# Changing a nanobody's interface with NrdH-redoxin

The starting design is a nanobody (VHH) that lies across a helix, a strand and the nearby loops of its target, NrdH-redoxin from Lentibacillus. All structures and effects on binding here are a prediction model's estimates, presumably reasonable but not measured.

Target sequence: MSDQEVIVYTSENSEQCQSLLGKLNQWDIDYKQRNVTENREYLNELQEEGIYGTPATFVNKKVVLGNQVNKIKHALGMMDNYQSYSSFSK

Starting nanobody: EVQLVESGGGVVQPGGSLRLSCVASRITFSTSTMAWYRQTPGNQRDWLATIYSSGSPIYADSVKGRFTVSRDNAKNTVYLQMNSLRPEDTALYYCRDTTEAYWGQGTLVTVSS

Structure prediction before any mutation:
């Protein structure tokens, strides 16, 4: 149904950020990147959400902190041998 | 309306070089993060390089050492210098504004003898 919006807040010169962006690119995810190193407004946006580190990935309204690849995959729906979710819904 | 227009593609022999250009019609180009991708028919787009507004680049391992991304903010232009081209580099090459998720229409590069 919905188009997913993926926004990734990143810092320059961060190995974790570079690794995460590499994975998103490898997965062909159409993300928006917010570079907090050169744009204070993006940093302020994170801090308003109580987040003080990068990378921070927003998939719609879900946030995943750090380079948590499996959590990001889940939020994107990429765990589509996705049997365990349907075993307990509600 | 944002437009990204790639140019510089063409036919080149293996081992040759090409420089691609991407001109952005955006007033905020100087704060945008830009990237290059390529795509062959029936395949996903492959990311090649990203360049931050600062001019700091990042490359995919597959092209590191052969491709160089650069930008000229005064001309709203990002470049991809491609050296030591191989037949597997044949693809449609796209410029992308990663900050706003806009895509260009692509420029074709063919590497063949």
């Amino acid at each position: 149904m919905s188009d997913q919006e993926v926004i990734v807040y990143t810092s320059e010169n961060s190995e974790q950020c570079q690794s995460l962006l590499g994975k998103l690119n490898q997965w062909d995810i159409d993300y928006k990147q917010r570079n907090v190193t050169e744009n204070r407004e993006y940093l302020n946006e994170l801090q308003e959400e109580g987040i003080y580190g990068t990378p921070a990935t927003f998939v719609n309204k879900k946030v995943v902190l750090g380079n948590q690849v499996n959590k990001i995959k889940h939020a994107l729906g990429m765990m589509d041998n996705y049997q365990s979710y349907s075993s307990f819904s509600k | 309306e944002v437009q990204l227009v790639e140019s510089g593609g063409g036919v080149v022999q293996p081992g040759g070089s090409l420089r691609l250009s991407c001109v952005a019609s955006r007033i905020t180009f100087s704060t945008s993060t830009m990237a290059w991708y390529r795509q062959t028919p029936g395949n996903q787009r492959d990311w090649l390089a990203t360049i931050y507004s600062s001019g700091s680049p990042i490359y995919a391992d597959s092209v590191k050492g052969r491709f160089t991304v650069s930008r000229d903010n005064a001309k709203n232009t990002v470049y991809l210098q491609m050296n030591s081209l191989r037949p597997e580099d044949t693809a449609l090459y796209y410029c992308r504004d990663t900050t706003e998720a806009y895509w260009g229409q692509g420029t074709l590069v063919t590497v063949s003898s």

Numbering runs sequentially along each chain and follows no antibody scheme.

In the binder's CDR2 loop, Tyr52 rests against target Glu12 and Asn35 and hydrogen-bonds to Gln33. Binder Ser53 and Ser54 hydrogen-bond to target Glu38, with Ser54 also reaching Glu12, while binder Ile58 meets Gln18 on the target helix.

In CDR3, Thr98 pairs backbone to backbone with Gln33 of the target strand, Ala101 lies against target Lys32, and Arg96 forms a salt bridge with target Asp30. The framework contributes too: Tyr37 and Trp47 meet target Asn25, Gln44 and Arg45 meet target Asp28, and Trp103 hydrogen-bonds to target Asp30.

Each trial changes the reference, meaning the best design so far, and is compared with it.

## Trial 1: serine 53 to arginine, serine 54 to methionine, threonine 99 to isoleucine

By the model, this variant is less likely to bind than the starting design. It has no reliable pose, so its contacts are unknown. Methionine cannot replace the Ser54 hydroxyl that bonds to target Glu12 and Glu38, a possible cost, but the three changes cannot be separated.

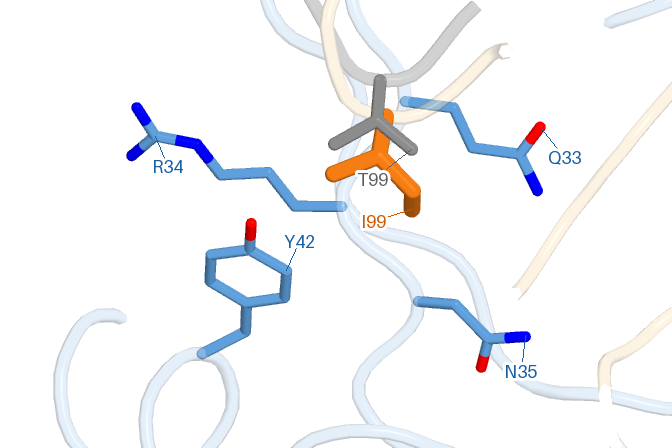
Threonine 99 to isoleucine near target Gln33, Arg34 and Tyr42, with the old side chain gray, the new one orange and target residues blue. Throughout, dashed lines are the polar contacts of just the one model drawn; a bond that most other predictions lack is treated as absent in the text.

## Trial 2: tyrosine 52 to arginine, serine 54 to arginine

The two arginines make binding less likely in the model, which cannot place the variant with confidence. Positive charge might seem suited to target Glu12 and Glu38, but here it apparently does not make up for the lost ring and hydroxyl groups.

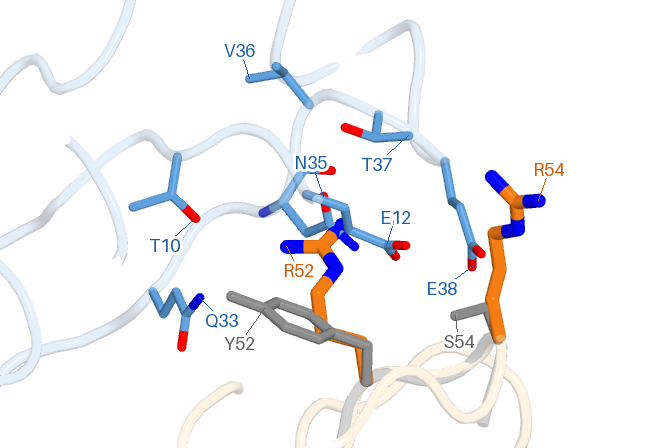
Arginines replacing Tyr52 and Ser54, overlaid on the reference pose near target Glu12, Gln33, Asn35 and Glu38.

## Trial 3: tyrosine 52 to glycine

With glycine, the design is predicted to be less likely to bind. No dependable pose emerges. This single change removes the side chain that touched target Glu12, Gln33 and Asn35, suggesting that tyrosine helps seat CDR2, although glycine may also loosen the loop.

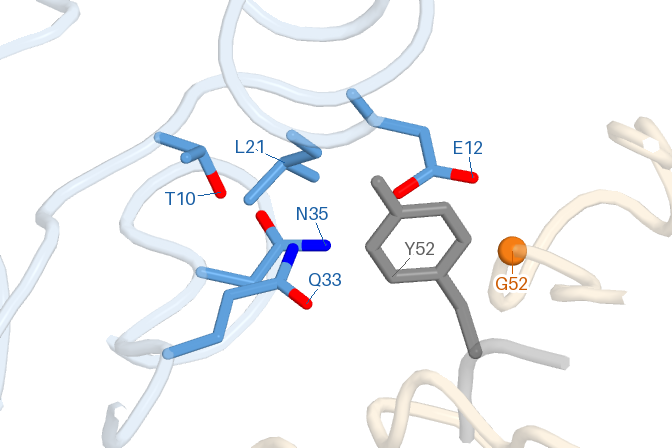
Tyrosine 52 to glycine beside target Glu12, Gln33 and Asn35.

## Trial 4: serine 53 to aspartate

The model rates this variant less likely to bind and leaves its placement uncertain. Serine hydrogen-bonded to target Glu38, so aspartate would probably bring two negative charges together.

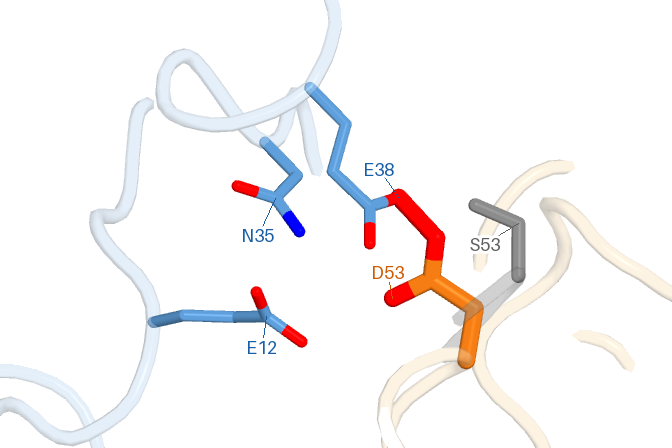
Serine 53 to aspartate near target Glu12, Asn35 and Glu38.

## Trial 5: arginine 96 to phenylalanine

Binding becomes less likely, by the model. Arginine paired with target Asp30 and donated a hydrogen bond to the backbone of Tyr31. Phenylalanine can do neither, which plausibly explains the result, though there is no trustworthy pose to inspect.

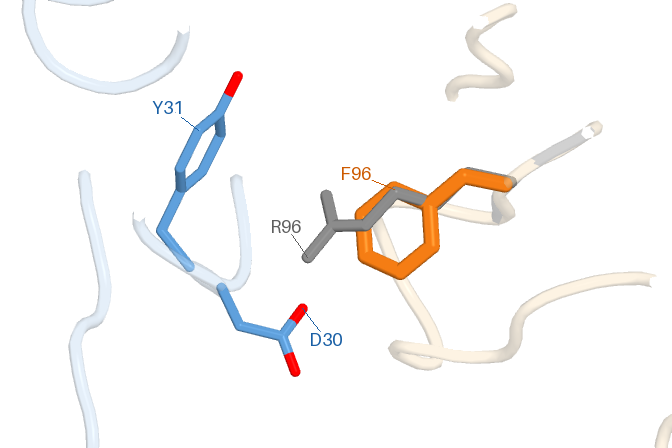
Arginine 96 to phenylalanine, overlaid on the reference pose beside target Asp30 and Tyr31.

## Trial 6: serine 53 to lysine, serine 54 to asparagine, alanine 101 to valine

This combination is computed to be less likely to bind. It replaces the serines facing target Glu38 and enlarges the side chain against target Lys32. Without a settled pose, the cost cannot be assigned to either site.

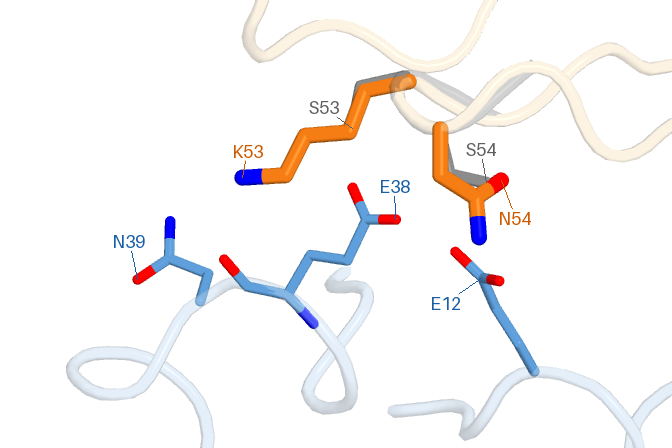
Serine 53 to lysine and serine 54 to asparagine, overlaid on the reference pose near target Glu12, Glu38 and Asn39.

## Trial 7: threonine 98 to phenylalanine

Phenylalanine here leaves the nanobody less likely to bind, according to the model, and its position is unclear. The original hydrogen bond to target Gln33 uses only backbone atoms, but a bulky ring may keep the two backbones from approaching.

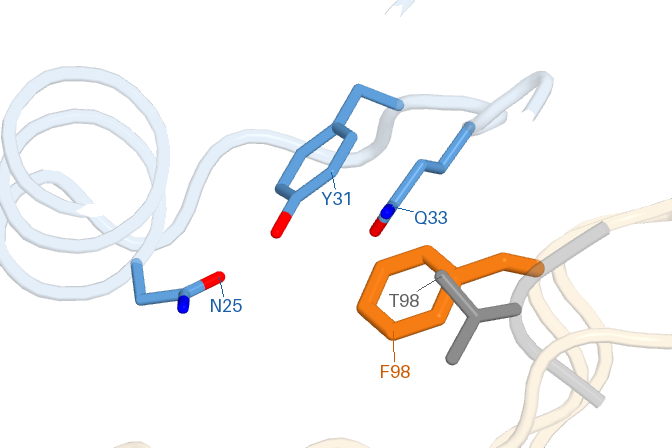
Threonine 98 to phenylalanine near target Asn25, Tyr31 and Gln33.

## Trial 8: serine 54 to tyrosine

The prediction is that this variant is less likely to bind. Serine bonded to target Glu12 and Glu38 at close range. Tyrosine carries its hydroxyl much farther out and may not fit, though no firm pose confirms this.

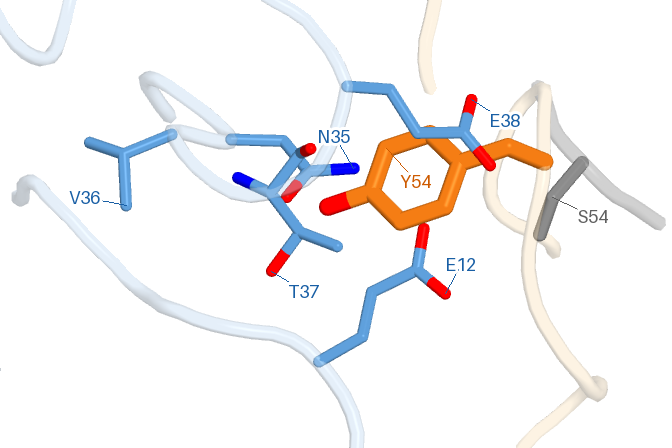
Serine 54 to tyrosine, overlaid on the reference pose near target Glu12, Asn35 and Glu38.

## Trial 9: threonine 99 to glutamate, alanine 101 to leucine

Together these changes make binding less likely in the model, with no convincing pose. Binder Thr99 only grazed the target strand and Tyr42, whereas Ala101 sat against target Lys32. Leucine may crowd that spot, but glutamate could also be responsible.

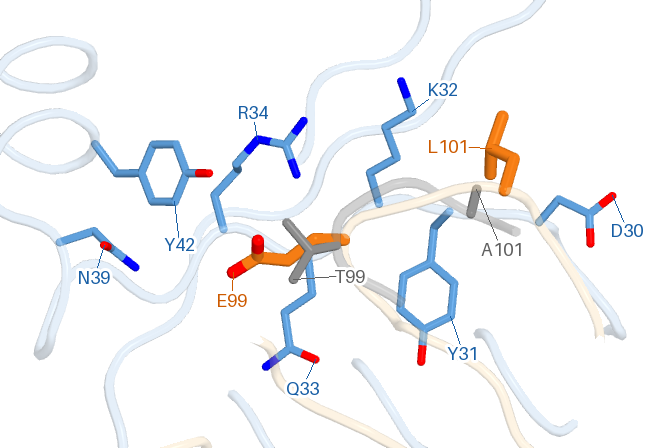
Threonine 99 to glutamate and alanine 101 to leucine near target Lys32, Arg34 and Tyr42.

## Trial 10: isoleucine 58 to tryptophan

Tryptophan makes the design more likely to bind, by the model, and this variant replaces the start as the reference. Isoleucine touched target Gln18, while the larger ring also reaches Leu21, probably covering more of the helix surface. Elsewhere, binder Ser54 gains packing against target Glu38.

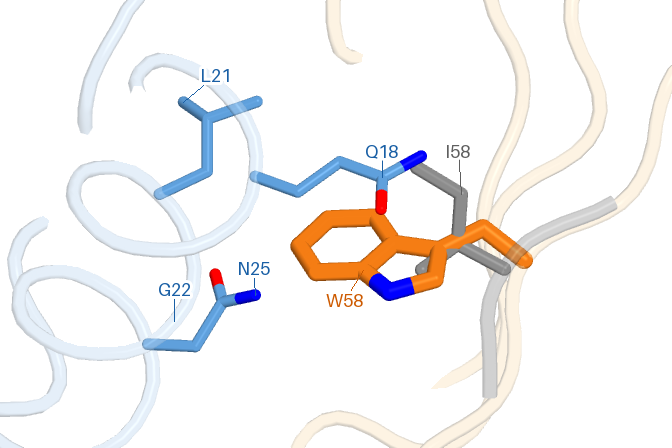
Isoleucine 58 to tryptophan beside target Gln18, Leu21, Gly22 and Asn25.

## Trial 11: threonine 33 to isoleucine

The model finds this CDR1 variant more likely to bind, so it becomes the reference. Threonine scarcely reached target Gln33 and Asn35, whereas isoleucine packs against both, apparently filling space over the strand.

New hydrogen bonds also join binder Gln44 to the target Gln26 backbone, Tyr52 to target Gln18, and Ser56 to target Glu12. Binder Trp58 loses its contact with target Leu21, so the effects extend well beyond the changed residue.

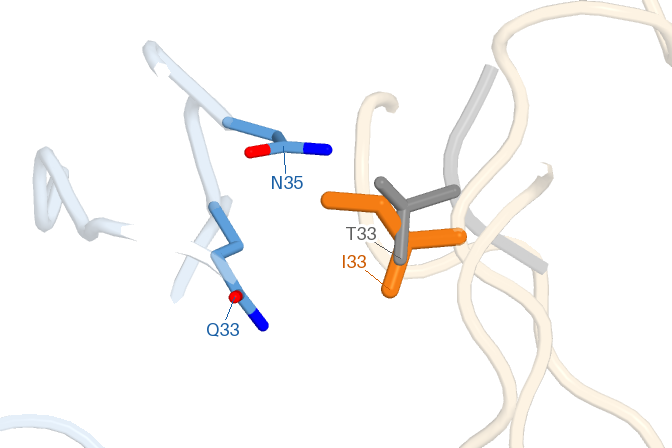
Threonine 33 to isoleucine beside target Gln33 and Asn35.

## Trial 12: threonine 99 to glutamine

This design is less likely to bind, the model predicts. Glutamine gains packing against target Tyr42 but loses threonine's backbone hydrogen bond to Arg34. Binder Tyr52 also loses its bond to target Gln18, and Trp58 leaves target Glu12 and Asn13. These losses may outweigh the gains, which include Trp58 returning to target Leu21 and a backbone bond from binder Arg45 to target Asp28.

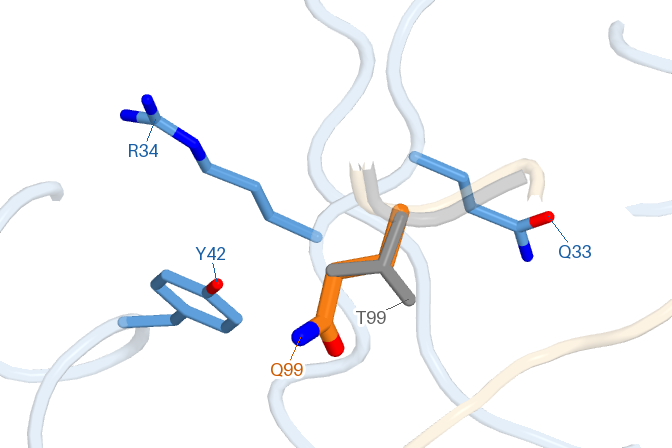
Threonine 99 to glutamine near target Gln33, Arg34 and Tyr42.

## Trial 13: tyrosine 52 to threonine, serine 54 to histidine

By the model, binding is far less likely, and no reliable pose remains. Threonine is probably too short to span target Glu12, Gln18, Gln33 and Asn35 as tyrosine did, and histidine may disrupt serine's bond to Glu12. Either change could contribute.

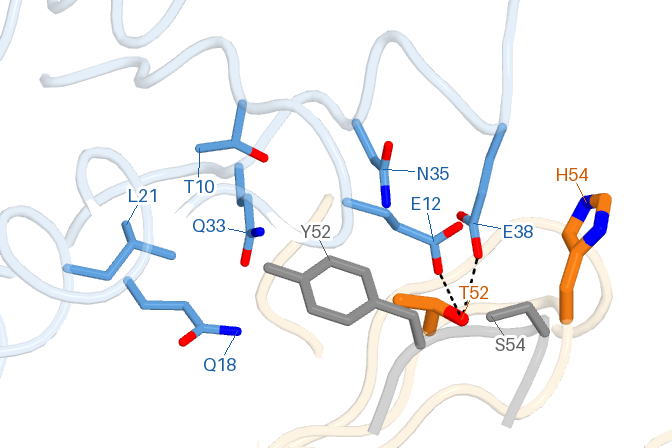
Tyrosine 52 to threonine and serine 54 to histidine near target Glu12, Gln18, Gln33 and Asn35.

## Trial 14: serine 53 to arginine, arginine 96 to lysine

The resulting design is predicted to be more likely to bind, and both changes are kept. Binder Arg53 replaces a hydrogen bond to target Glu38 with a salt bridge and packing. Lys96 preserves the links to target Asp30 and the Tyr31 backbone, while binder Trp103 gains packing against Asp30.

The new charge pair is an attractive explanation, but neither change is isolated. Arg53 also appeared in trial 1, with different companions and an earlier reference, so a losing combination does not rule out each of its members.

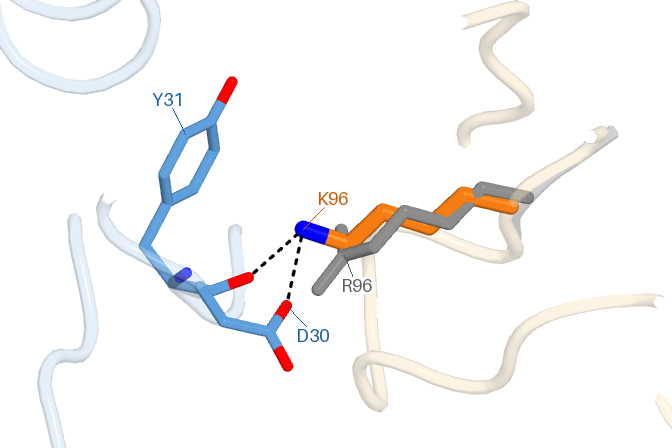
Arginine 96 to lysine beside target Asp30 and Tyr31.

## Trial 15: phenylalanine 29 to serine, threonine 99 to glutamine, glutamate 100 to aspartate

The model judges this variant more likely to bind, and all three changes enter the reference. Binder Gln99 now packs against and hydrogen-bonds to target Tyr42 while keeping the backbone bond to Arg34. Asp100 retains glutamate's salt bridge to target Arg34, and binder position 29 has no consistent target contact before or after.

Elsewhere, binder Arg45 gains a backbone bond to target Asp28 and Ala101 settles against target Lys32, while Tyr37 loses packing against target Asn25. Glutamine alone fared worse in trial 12. The shorter neighbor at position 100 may accommodate it, but Ser29 or the changes from trial 14 could also matter.

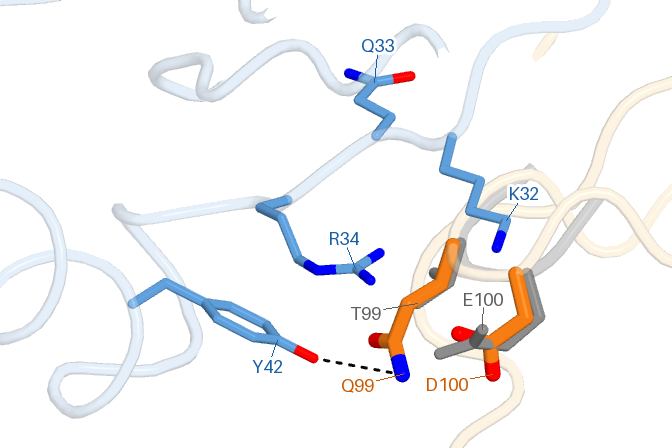
Threonine 99 to glutamine and glutamate 100 to aspartate near target Lys32, Arg34 and Tyr42.

## Trial 16: tyrosine 52 to leucine, arginine 53 to glycine

These changes leave the design far less likely to bind in the model, with its placement unresolved. Leucine cannot make tyrosine's hydrogen bond to target Gln33, and glycine removes the salt bridge to target Glu38. Both losses plausibly contribute.

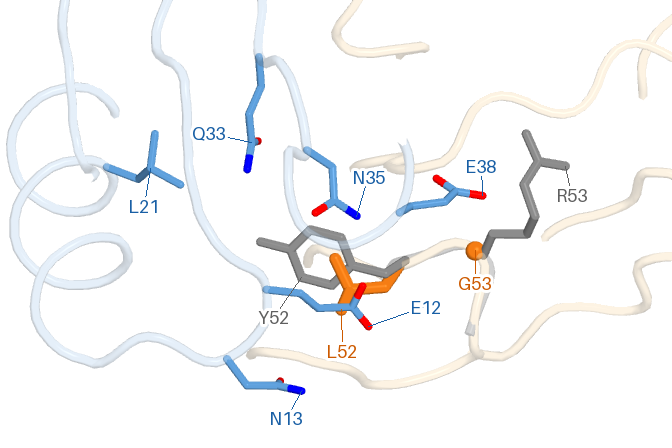
Tyrosine 52 to leucine and arginine 53 to glycine, overlaid on the reference pose near target Glu12, Gln33, Asn35 and Glu38.

## Trial 17: threonine 98 to aspartate, alanine 101 to glycine

Binding is computed to be less likely. Aspartate keeps the backbone pairing with target Gln33 and adds a hydrogen bond to it, but gives up threonine's packing against Tyr31 and Gln33. Glycine hardly reaches target Lys32.

Among other shifts, target Asp30 trades its salt bridge with binder Lys96 for one with Arg45, which loses some contact with target Asp28. The added contacts apparently do not repay the lost ones.

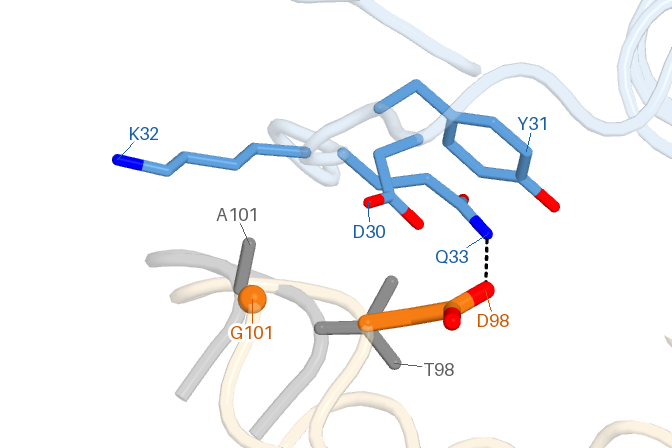
Threonine 98 to aspartate and alanine 101 to glycine beside target Asp30, Tyr31, Lys32 and Gln33.

## Trial 18: alanine 101 to phenylalanine

This single change makes binding far less likely, by the model. The ring touches target Asp30 and Tyr31 as well as Lys32, yet binder Lys96 and Thr98 lose their contacts with Tyr31, and Tyr52 loses packing against target Asn35. The larger side chain seems to gain its contacts by displacing more useful ones.

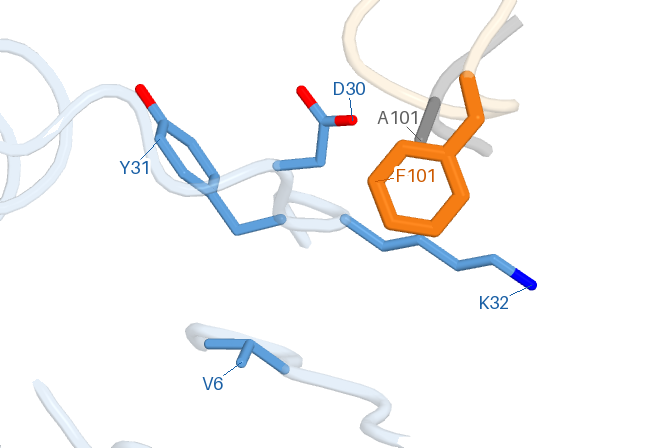
Alanine 101 to phenylalanine near target Val6, Asp30, Tyr31 and Lys32.

## Trial 19: tyrosine 52 to methionine, serine 56 to arginine

The model rates this pair far less likely to bind and offers no dependable pose. Both original residues contacted target Glu12. Methionine lacks tyrosine's ring and hydroxyl, and arginine may be too long for serine's site despite its complementary charge. Their separate effects are unknown.

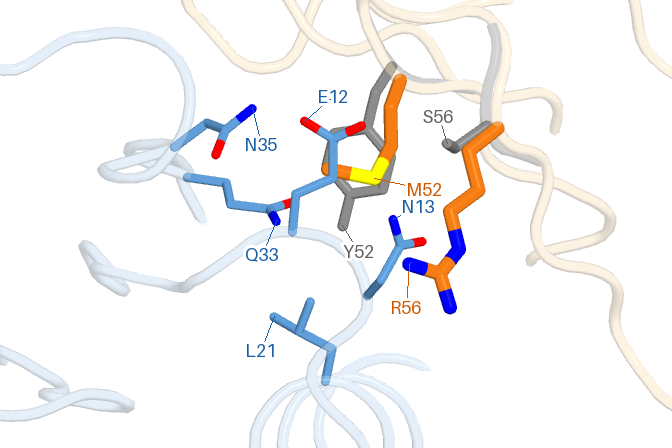
Tyrosine 52 to methionine and serine 56 to arginine, overlaid on the reference pose near target Glu12, Gln33 and Asn35.

## The final design and what the target wants

The best design is the reference from trial 15, which the model rates far more likely to bind than the start, with a confidently predicted interface. It carries Ser29, Ile33, Arg53, Trp58, Lys96, Gln99 and Asp100.

Final nanobody: EVQLVESGGGVVQPGGSLRLSCVASRITSSTSIMAWYRQTPGNQRDWLATIYRSGSPWYADSVKGRFTVSRDNAKNTVYLQMNSLRPEDTALYYCKDTQDAYWGQGTLVTVSS

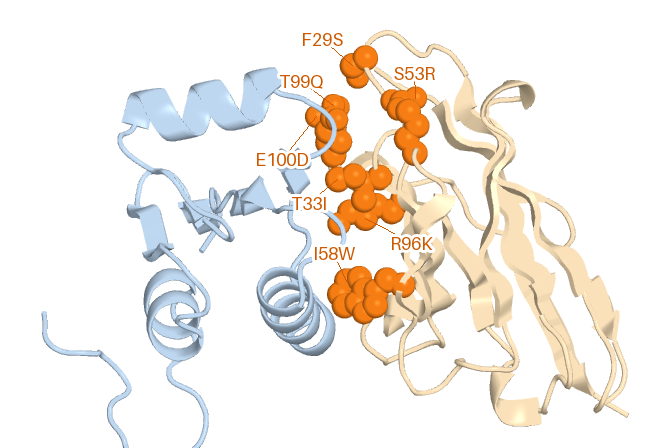
The whole final complex, with the target pale blue, the binder pale orange and side chains that differ from the start as orange spheres.

The predictions favor hydrogen-bond donors and selectively placed positive charges against the target's acidic loops. Binder Ser54 and Ser56 meet target Glu12, Arg53 pairs with target Glu38, lysine or arginine at 96 pairs with target Asp30, and framework Arg45 pairs with target Asp28.

For packing, they favor binder Tyr52 and Ile33 over the target strand and Trp58 against the helix, each supported by a single-change trial. In CDR3, they favor compact Thr98 and Ala101 along the strand. Gln99 against target Tyr42 and Asp100 against target Arg34 are supported only in combination.

The predictions disfavor replacing binder Tyr52, placing a negative charge at 53, swapping the positive charge at 96 for a nonpolar ring, and adding aromatic bulk at 54, 98 or 101. Larger side chains appear useful where they reach open target surface while leaving the main polar contacts in place.